# A helical minibinder for 6-pyruvoyl tetrahydrobiopterin synthase

The starting design is a 69-residue minibinder that lays its second and third helices, and the loops following them, against 6-pyruvoyl tetrahydrobiopterin synthase.

Starting design: GEEELKEELMKEIKEIVEKEKSVEIAHKIFKLLEFLFYANGDNHFLFDLWYQSMNLLNDIFYDDYGYLQ

Target: MAGSSESSSAAERIGYITRVQSFSACHRLHSIHLSDEENKSVYGKCNNPNGHGHNYKVEVTVRGKIDRCTGMVMNLTDLKKAIEEVIMTPLDHRNLDKDVPYFSSVASTTENLAVYIWDHMVKALPPNLLYEIKIYETDKNVVIYRGE

Here is the predicted structure of the unmutated complex.
Amino acid sequence: MAGSSESSSAAERIGYITRVQSFSACHRLHSIHLSDEENKSVYGKCNNPNGHGHNYKVEVTVRGKIDRCTGMVMNLTDLKKAIEEVIMTPLDHRNLDKDVPYFSSVASTTENLAVYIWDHMVKALPPNLLYEIKIYETDKNVVIYRGE
Amino acid sequence: GEEELKEELMKEIKEIVEKEKSVEIAHKIFKLLEFLFYANGDNHFLFDLWYQSMNLLNDIFYDDYGYLQ
């Protein structure tokens, strides 16, 4: 009898899908681990106690097998829903430092924002699917985090 | 509509701040908008005004290195 397709299924095609979501938030860059003078020196005008805002763009990328029956890596409606719950509801139109408990003790740098989003997205998605969080703080300032 | 009202309000705020050239007045306007946002249940219209007032304050009264000018 010909061998089953179990070994051929191990060579299945891999896809990457990305959903893009924008949100607006304001914050102040301030570290509880630095003196006032160090905070001013390190962060410059981003340490202004009145804060400042960004229109962030986030690209959430998942990676997985393209299901032979459905043709999908994962359902895009489920990805959209996870993004709504993890990103939009807690972060959009918020002061990151005042309204998001994580950032009361962690400086709200774009790097740390990427870590925050990764940690919550990985819990909201099926295991082993989340591949990359990419955040545009501006058109030119981009952070990539892959869970490392 | 709401977008036109927001634009009109920001135009008036900019006019006041630019005419008075007082960081104290600009800061009071910023703090009022902050208060209104938190007092009104995370209203997006008020957030946008507060957000824009931050940018206005920073652009007019602070240099690229974060010092009051």

On the binder's third helix, Phe47, Trp50 and Met54 gather around target Cys26. The second helix reaches target Asn50, Lys98 and Asp99, and the tail extends to target Lys40.

None of these binders has been made or assayed, so every structure and outcome is computed. Each mutant is compared with the reference, meaning the best design so far.

1. Binder loop residue Asp42 forms a salt bridge with target Arg94. Does D42K send predicted binding up, down, or leave it flat? Up, and the mutant becomes the reference. Lys42 still rests against Arg94, despite their like charges, and bridges to target Asp99, while binder Trp50 picks up target Asn95. With lysine, the new contacts apparently outweigh the lost pairing.

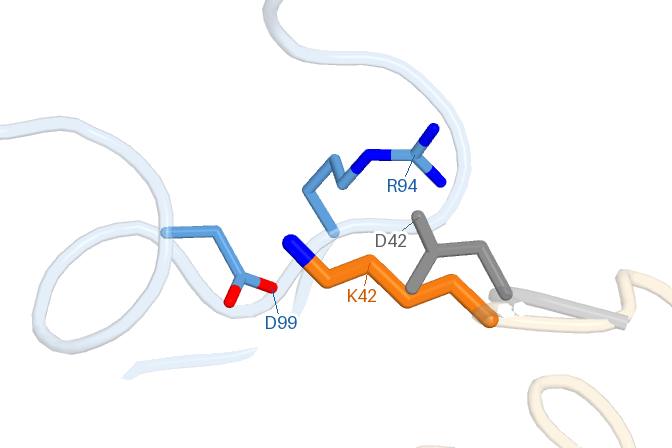
D42K near target Arg94 and Asp99, with the old side chain gray, the new one orange and target residues blue. Only one of the repeated predictions is pictured each time, with dashes for its possible hydrogen bonds; only those that persist from model to model count as bonds in the text.

2. Phe30, on the binder's second helix, leans against target Asn50. Is F30V expected to strengthen binding? Yes, and it is carried forward. Val30 keeps that contact, while binder His27 settles against Asn50 and binder Leu57 leaves it. Binder Tyr51 shifts a hydrogen bond from target His54 to target Asn55, and binder Gly66 gains one to target Lys40. A smaller side chain may let the helices seat more comfortably.

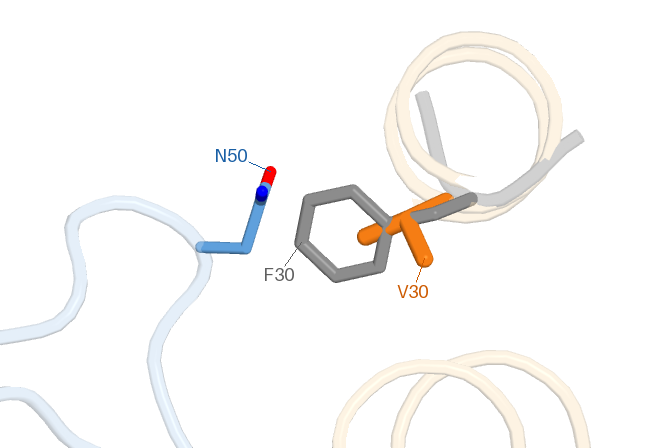
F30V beside target Asn50.

3. Asp63, in the binder's tail, only grazes target Lys45. How does D63S stack up against the reference on predicted binding? Behind it. Ser63 also grazes Lys45, but neighboring tail residues lose their hold on target Lys40 and Lys45, although binder Tyr51 gains contacts. The negative charge may help keep the tail near these lysines.

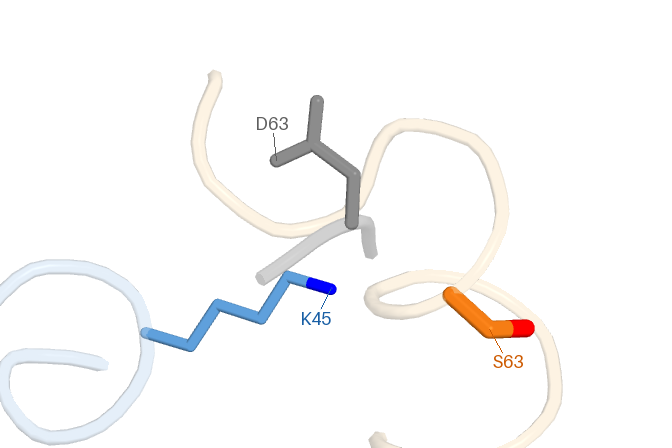
D63S beside target Lys45.

4. His27, on the binder's second helix, lies against target Asn50 and hydrogen-bonds to it. If the reference acquires H27T, which way does modelled binding move? Upward, most likely, so the substitution stays. Thr27 keeps a hydrogen bond to Asn50 without the packing, suggesting that a compact polar group is enough here.

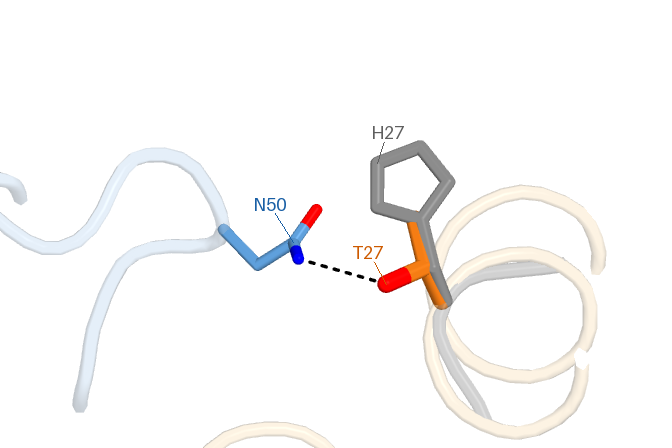
H27T beside target Asn50.

5. Phe37, on the binder's second helix, lightly brushes target His93, Arg94 and Asp99. Is computed binding up, down, or flat with F37Y? Flat, and the reference keeps Phe37. Tyrosine adds a hydrogen bond to the His93 backbone, which may only repay the cost of taking its hydroxyl out of water.

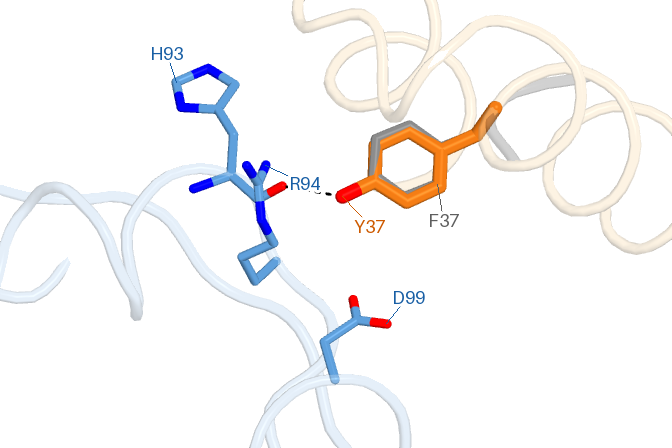
F37Y with target His93, Arg94 and Asp99.

6. Tyr51, on the binder's third helix, covers target Gly53 and His54 and hydrogen-bonds to target Asn55. Is Y51V predicted to strengthen binding? Yes, and it joins the reference. Val51 gives up the hydrogen bonding and nestles against target Cys26 and Gly53. A short nonpolar side chain seems to fit this patch better than a long aromatic one.

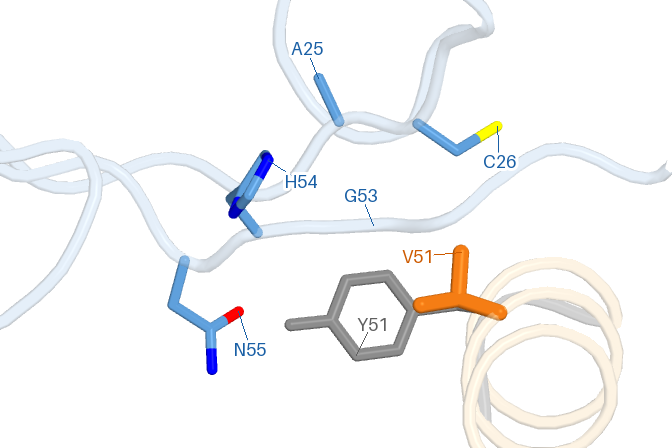
Y51V with target Ala25, Cys26, Gly53, His54 and Asn55.

7. Binder Lys42 sits against target Arg94 and pairs with target Asp99. Where does K42R stand relative to the reference on modelled binding? Behind it, so lysine stays. Arg42 makes the same contacts, which leaves the drop unexplained. Its broader charged group may be harder to accommodate beside another arginine.

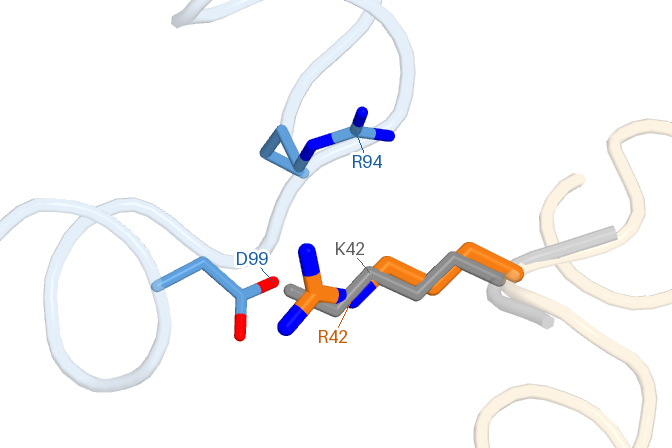
K42R with target Arg94 and Asp99.

8. In the binder's tail, Asp64 shares a backbone-to-backbone hydrogen bond with target Lys45. Suppose the reference takes on D64K: where does predicted binding go? Downward, most likely. Lys64 finds no lasting partner, and the tail rearranges, with Tyr62 moving from target Asn48 to Lys45 and Tyr67 meeting Asn48. Repulsion from the target's lysines is a plausible cause.

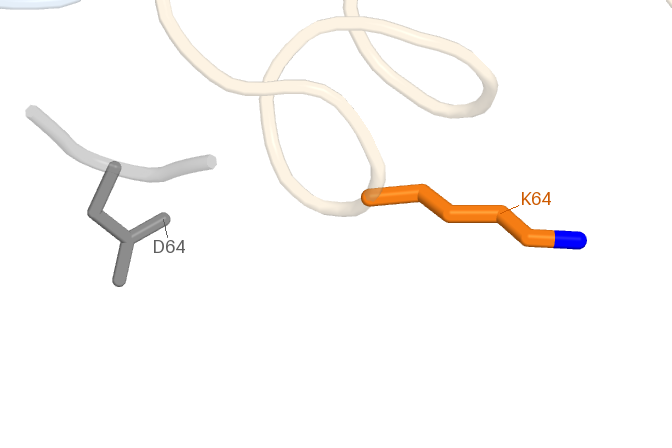
D64K, with the old binder laid onto the new pose and no target residue close enough to draw.

9. Binder Phe37 makes only glancing contact with target His93, Arg94 and Asp99. Up, down, or flat: what does F37I do to predicted binding? Down. Ile37 has no steady contact with the target, and binder Lys42 trades its Asp99 salt bridge for a hydrogen bond to the backbone of target Asp92. Since tyrosine is tolerated, an aromatic ring here may help position the neighboring loop.

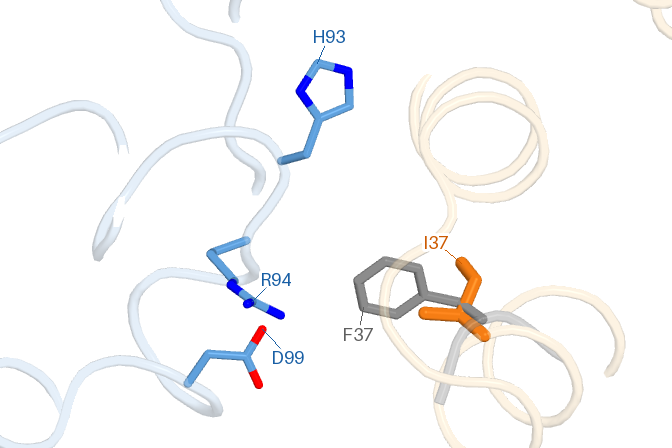
F37I with target His93, Arg94 and Asp99.

10. Phe47, on the binder's third helix, sits among target Ser24, Ala25, Cys26, His93 and Arg94. Is F47D likely to strengthen binding? No, it is predicted to weaken it greatly. The mutant cannot be placed reliably on the target, so its contacts are unknown. Replacing the ring with a short acid probably removes central packing and puts a charge where it is costly to bury.

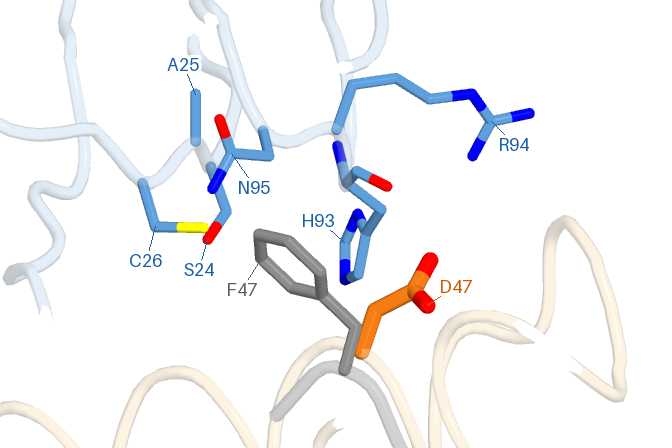
F47D laid onto the earlier design's pose, with target Ser24, Ala25, Cys26, His93, Arg94 and Asn95.

11. Gly66, in the binder's tail, hydrogen-bonds through its backbone to target Lys40. How does G66E compare with the reference on computed binding? It falls behind. Glu66 merely skims target Thr138. Binder Leu68 gains target Lys45, Cys46 and His52, but the tail loses its Lys40 contacts and its backbone bond to Lys45. The original path may depend on glycine's flexibility.

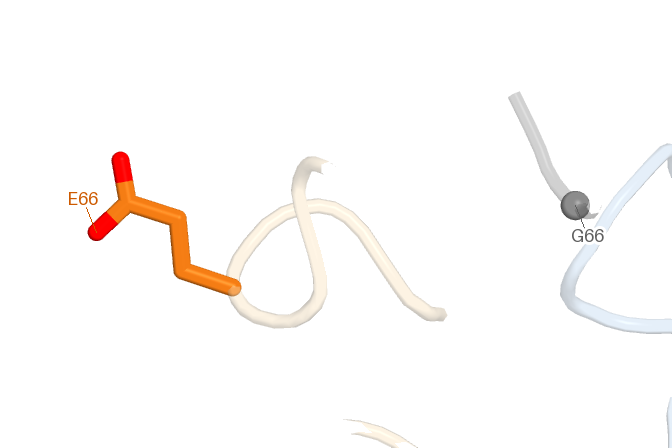
G66E, with the old binder overlaid on the new pose and no target residue near enough to show.

12. Binder Tyr65, also in the tail, sits at the fringe of target Lys40, Gly44 and Lys45. Were the reference to acquire Y65K, which way would predicted binding move? Probably nowhere, and Tyr65 is retained. Lys65 has the same faint contacts, so this side chain appears to contribute little.

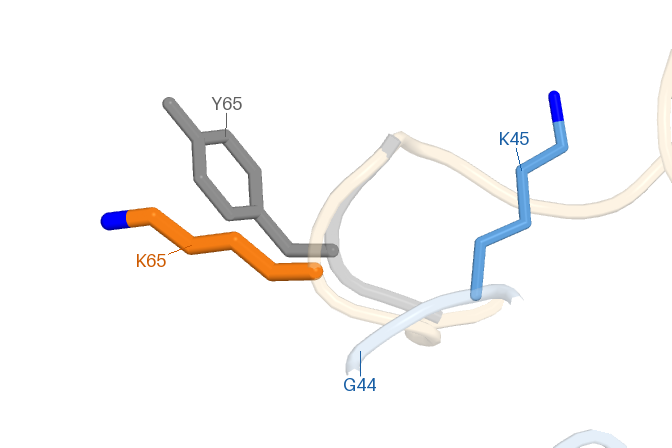
Y65K with target Gly44 and Lys45.

13. Binder tail residue Tyr62 rests on target Asn48. Does Y62H leave modelled binding up, down, or flat? Down. His62 loses that packing and bonds through its backbone to target Lys45, while binder Asp64 and Tyr67 release target Lys45 and Lys40, respectively. The larger ring may hold the whole tail in register.

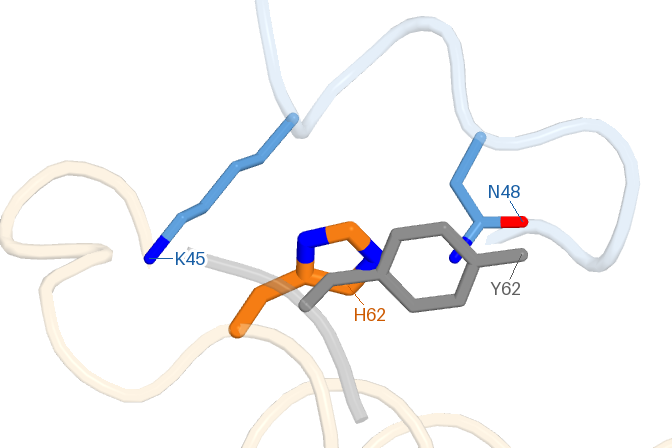
Y62H with target Lys45 and Asn48.

14. Tyr38, on the binder's second helix, presses against target Asp99 and hydrogen-bonds to it. Should we expect Y38L to strengthen binding? No, predicted binding is far weaker. Leu38 makes no stable target contact. Binder Trp50 loses target Asn95, and binder Asn58 loses its bond to target Gly51 while meeting target Lys45. Leucine lacks both the reach and the hydroxyl that seem to anchor this helix.

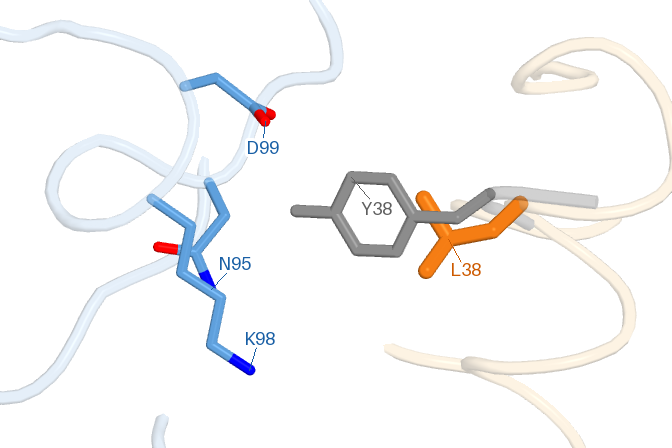
Y38L with target Asn95, Lys98 and Asp99.

15. Binder Val51 fits against target Cys26 and Gly53. How does V51E measure up to the reference on predicted binding? It trails. Glu51 keeps Gly53 and hydrogen-bonds to the backbone of target His54, but leaves Cys26, and binder Asn58 loses its bond to target Gly51. The new bond probably cannot pay for lost nonpolar packing and a partly buried charge.

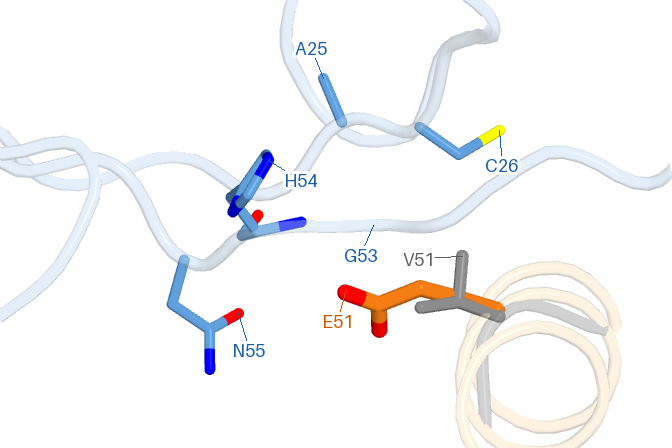
V51E with target Ala25, Cys26, Gly53, His54 and Asn55.

16. Binder Phe47 spans the target's Ser24 to Cys26 strand and the loop carrying His93 and Arg94. If the reference gains F47Y, where does computed binding head? It most likely stays flat, and Phe47 remains. Tyr47 keeps the packing and hydrogen-bonds to the backbones of target Ala25 and Cys26. Losses elsewhere may cancel this gain: binder Asp48 releases target His93, and binder Val51 and Asn55 both release target Gly53.

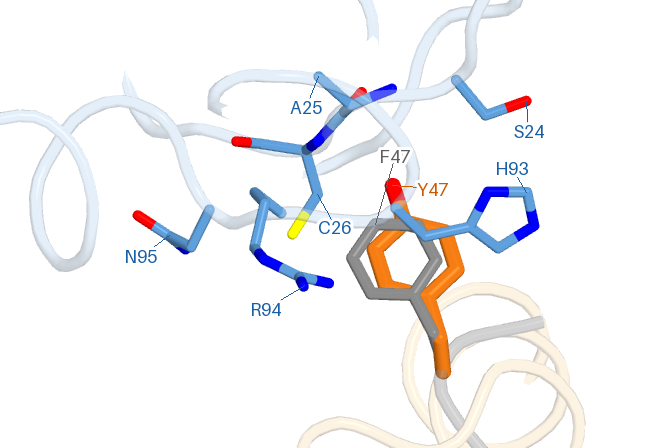
F47Y with target Ser24, Ala25, Cys26, His93, Arg94 and Asn95.

The best design in the series combines H27T, F30V, D42K and Y51V. It is predicted to bind far better than the start, and its interface is modelled with confidence.

Final design: GEEELKEELMKEIKEIVEKEKSVEIATKIVKLLEFLFYANGKNHFLFDLWVQSMNLLNDIFYDDYGYLQ

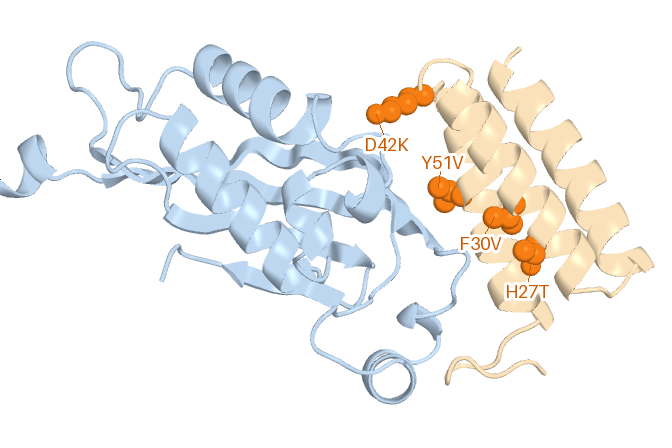
The final complex, with the target pale blue, the binder pale orange and side chains that differ from the start as orange spheres.

What does this target want from a binder? The predictions favor two aromatic anchors: phenylalanine or tyrosine at binder position 47, between target Cys26 and His93, and tyrosine at 38, bonded to target Asp99. Around them, they favor compact binder residues, with valine at 30 and threonine at 27 facing target Asn50, and valine at 51 joining binder Trp50 and Met54 around Cys26. Lysine is preferred over aspartate or arginine at binder position 42, as is an aromatic ring over isoleucine at 37.

In the binder's tail, the predictions favor keeping Tyr62, the acidic Asp63 and Asp64, and the flexible Gly66, while position 65 tolerates lysine. They argue against acids at 47 or 51, leucine at 38 and a positive charge at 64, and against assuming that an extra hydrogen bond will help by itself.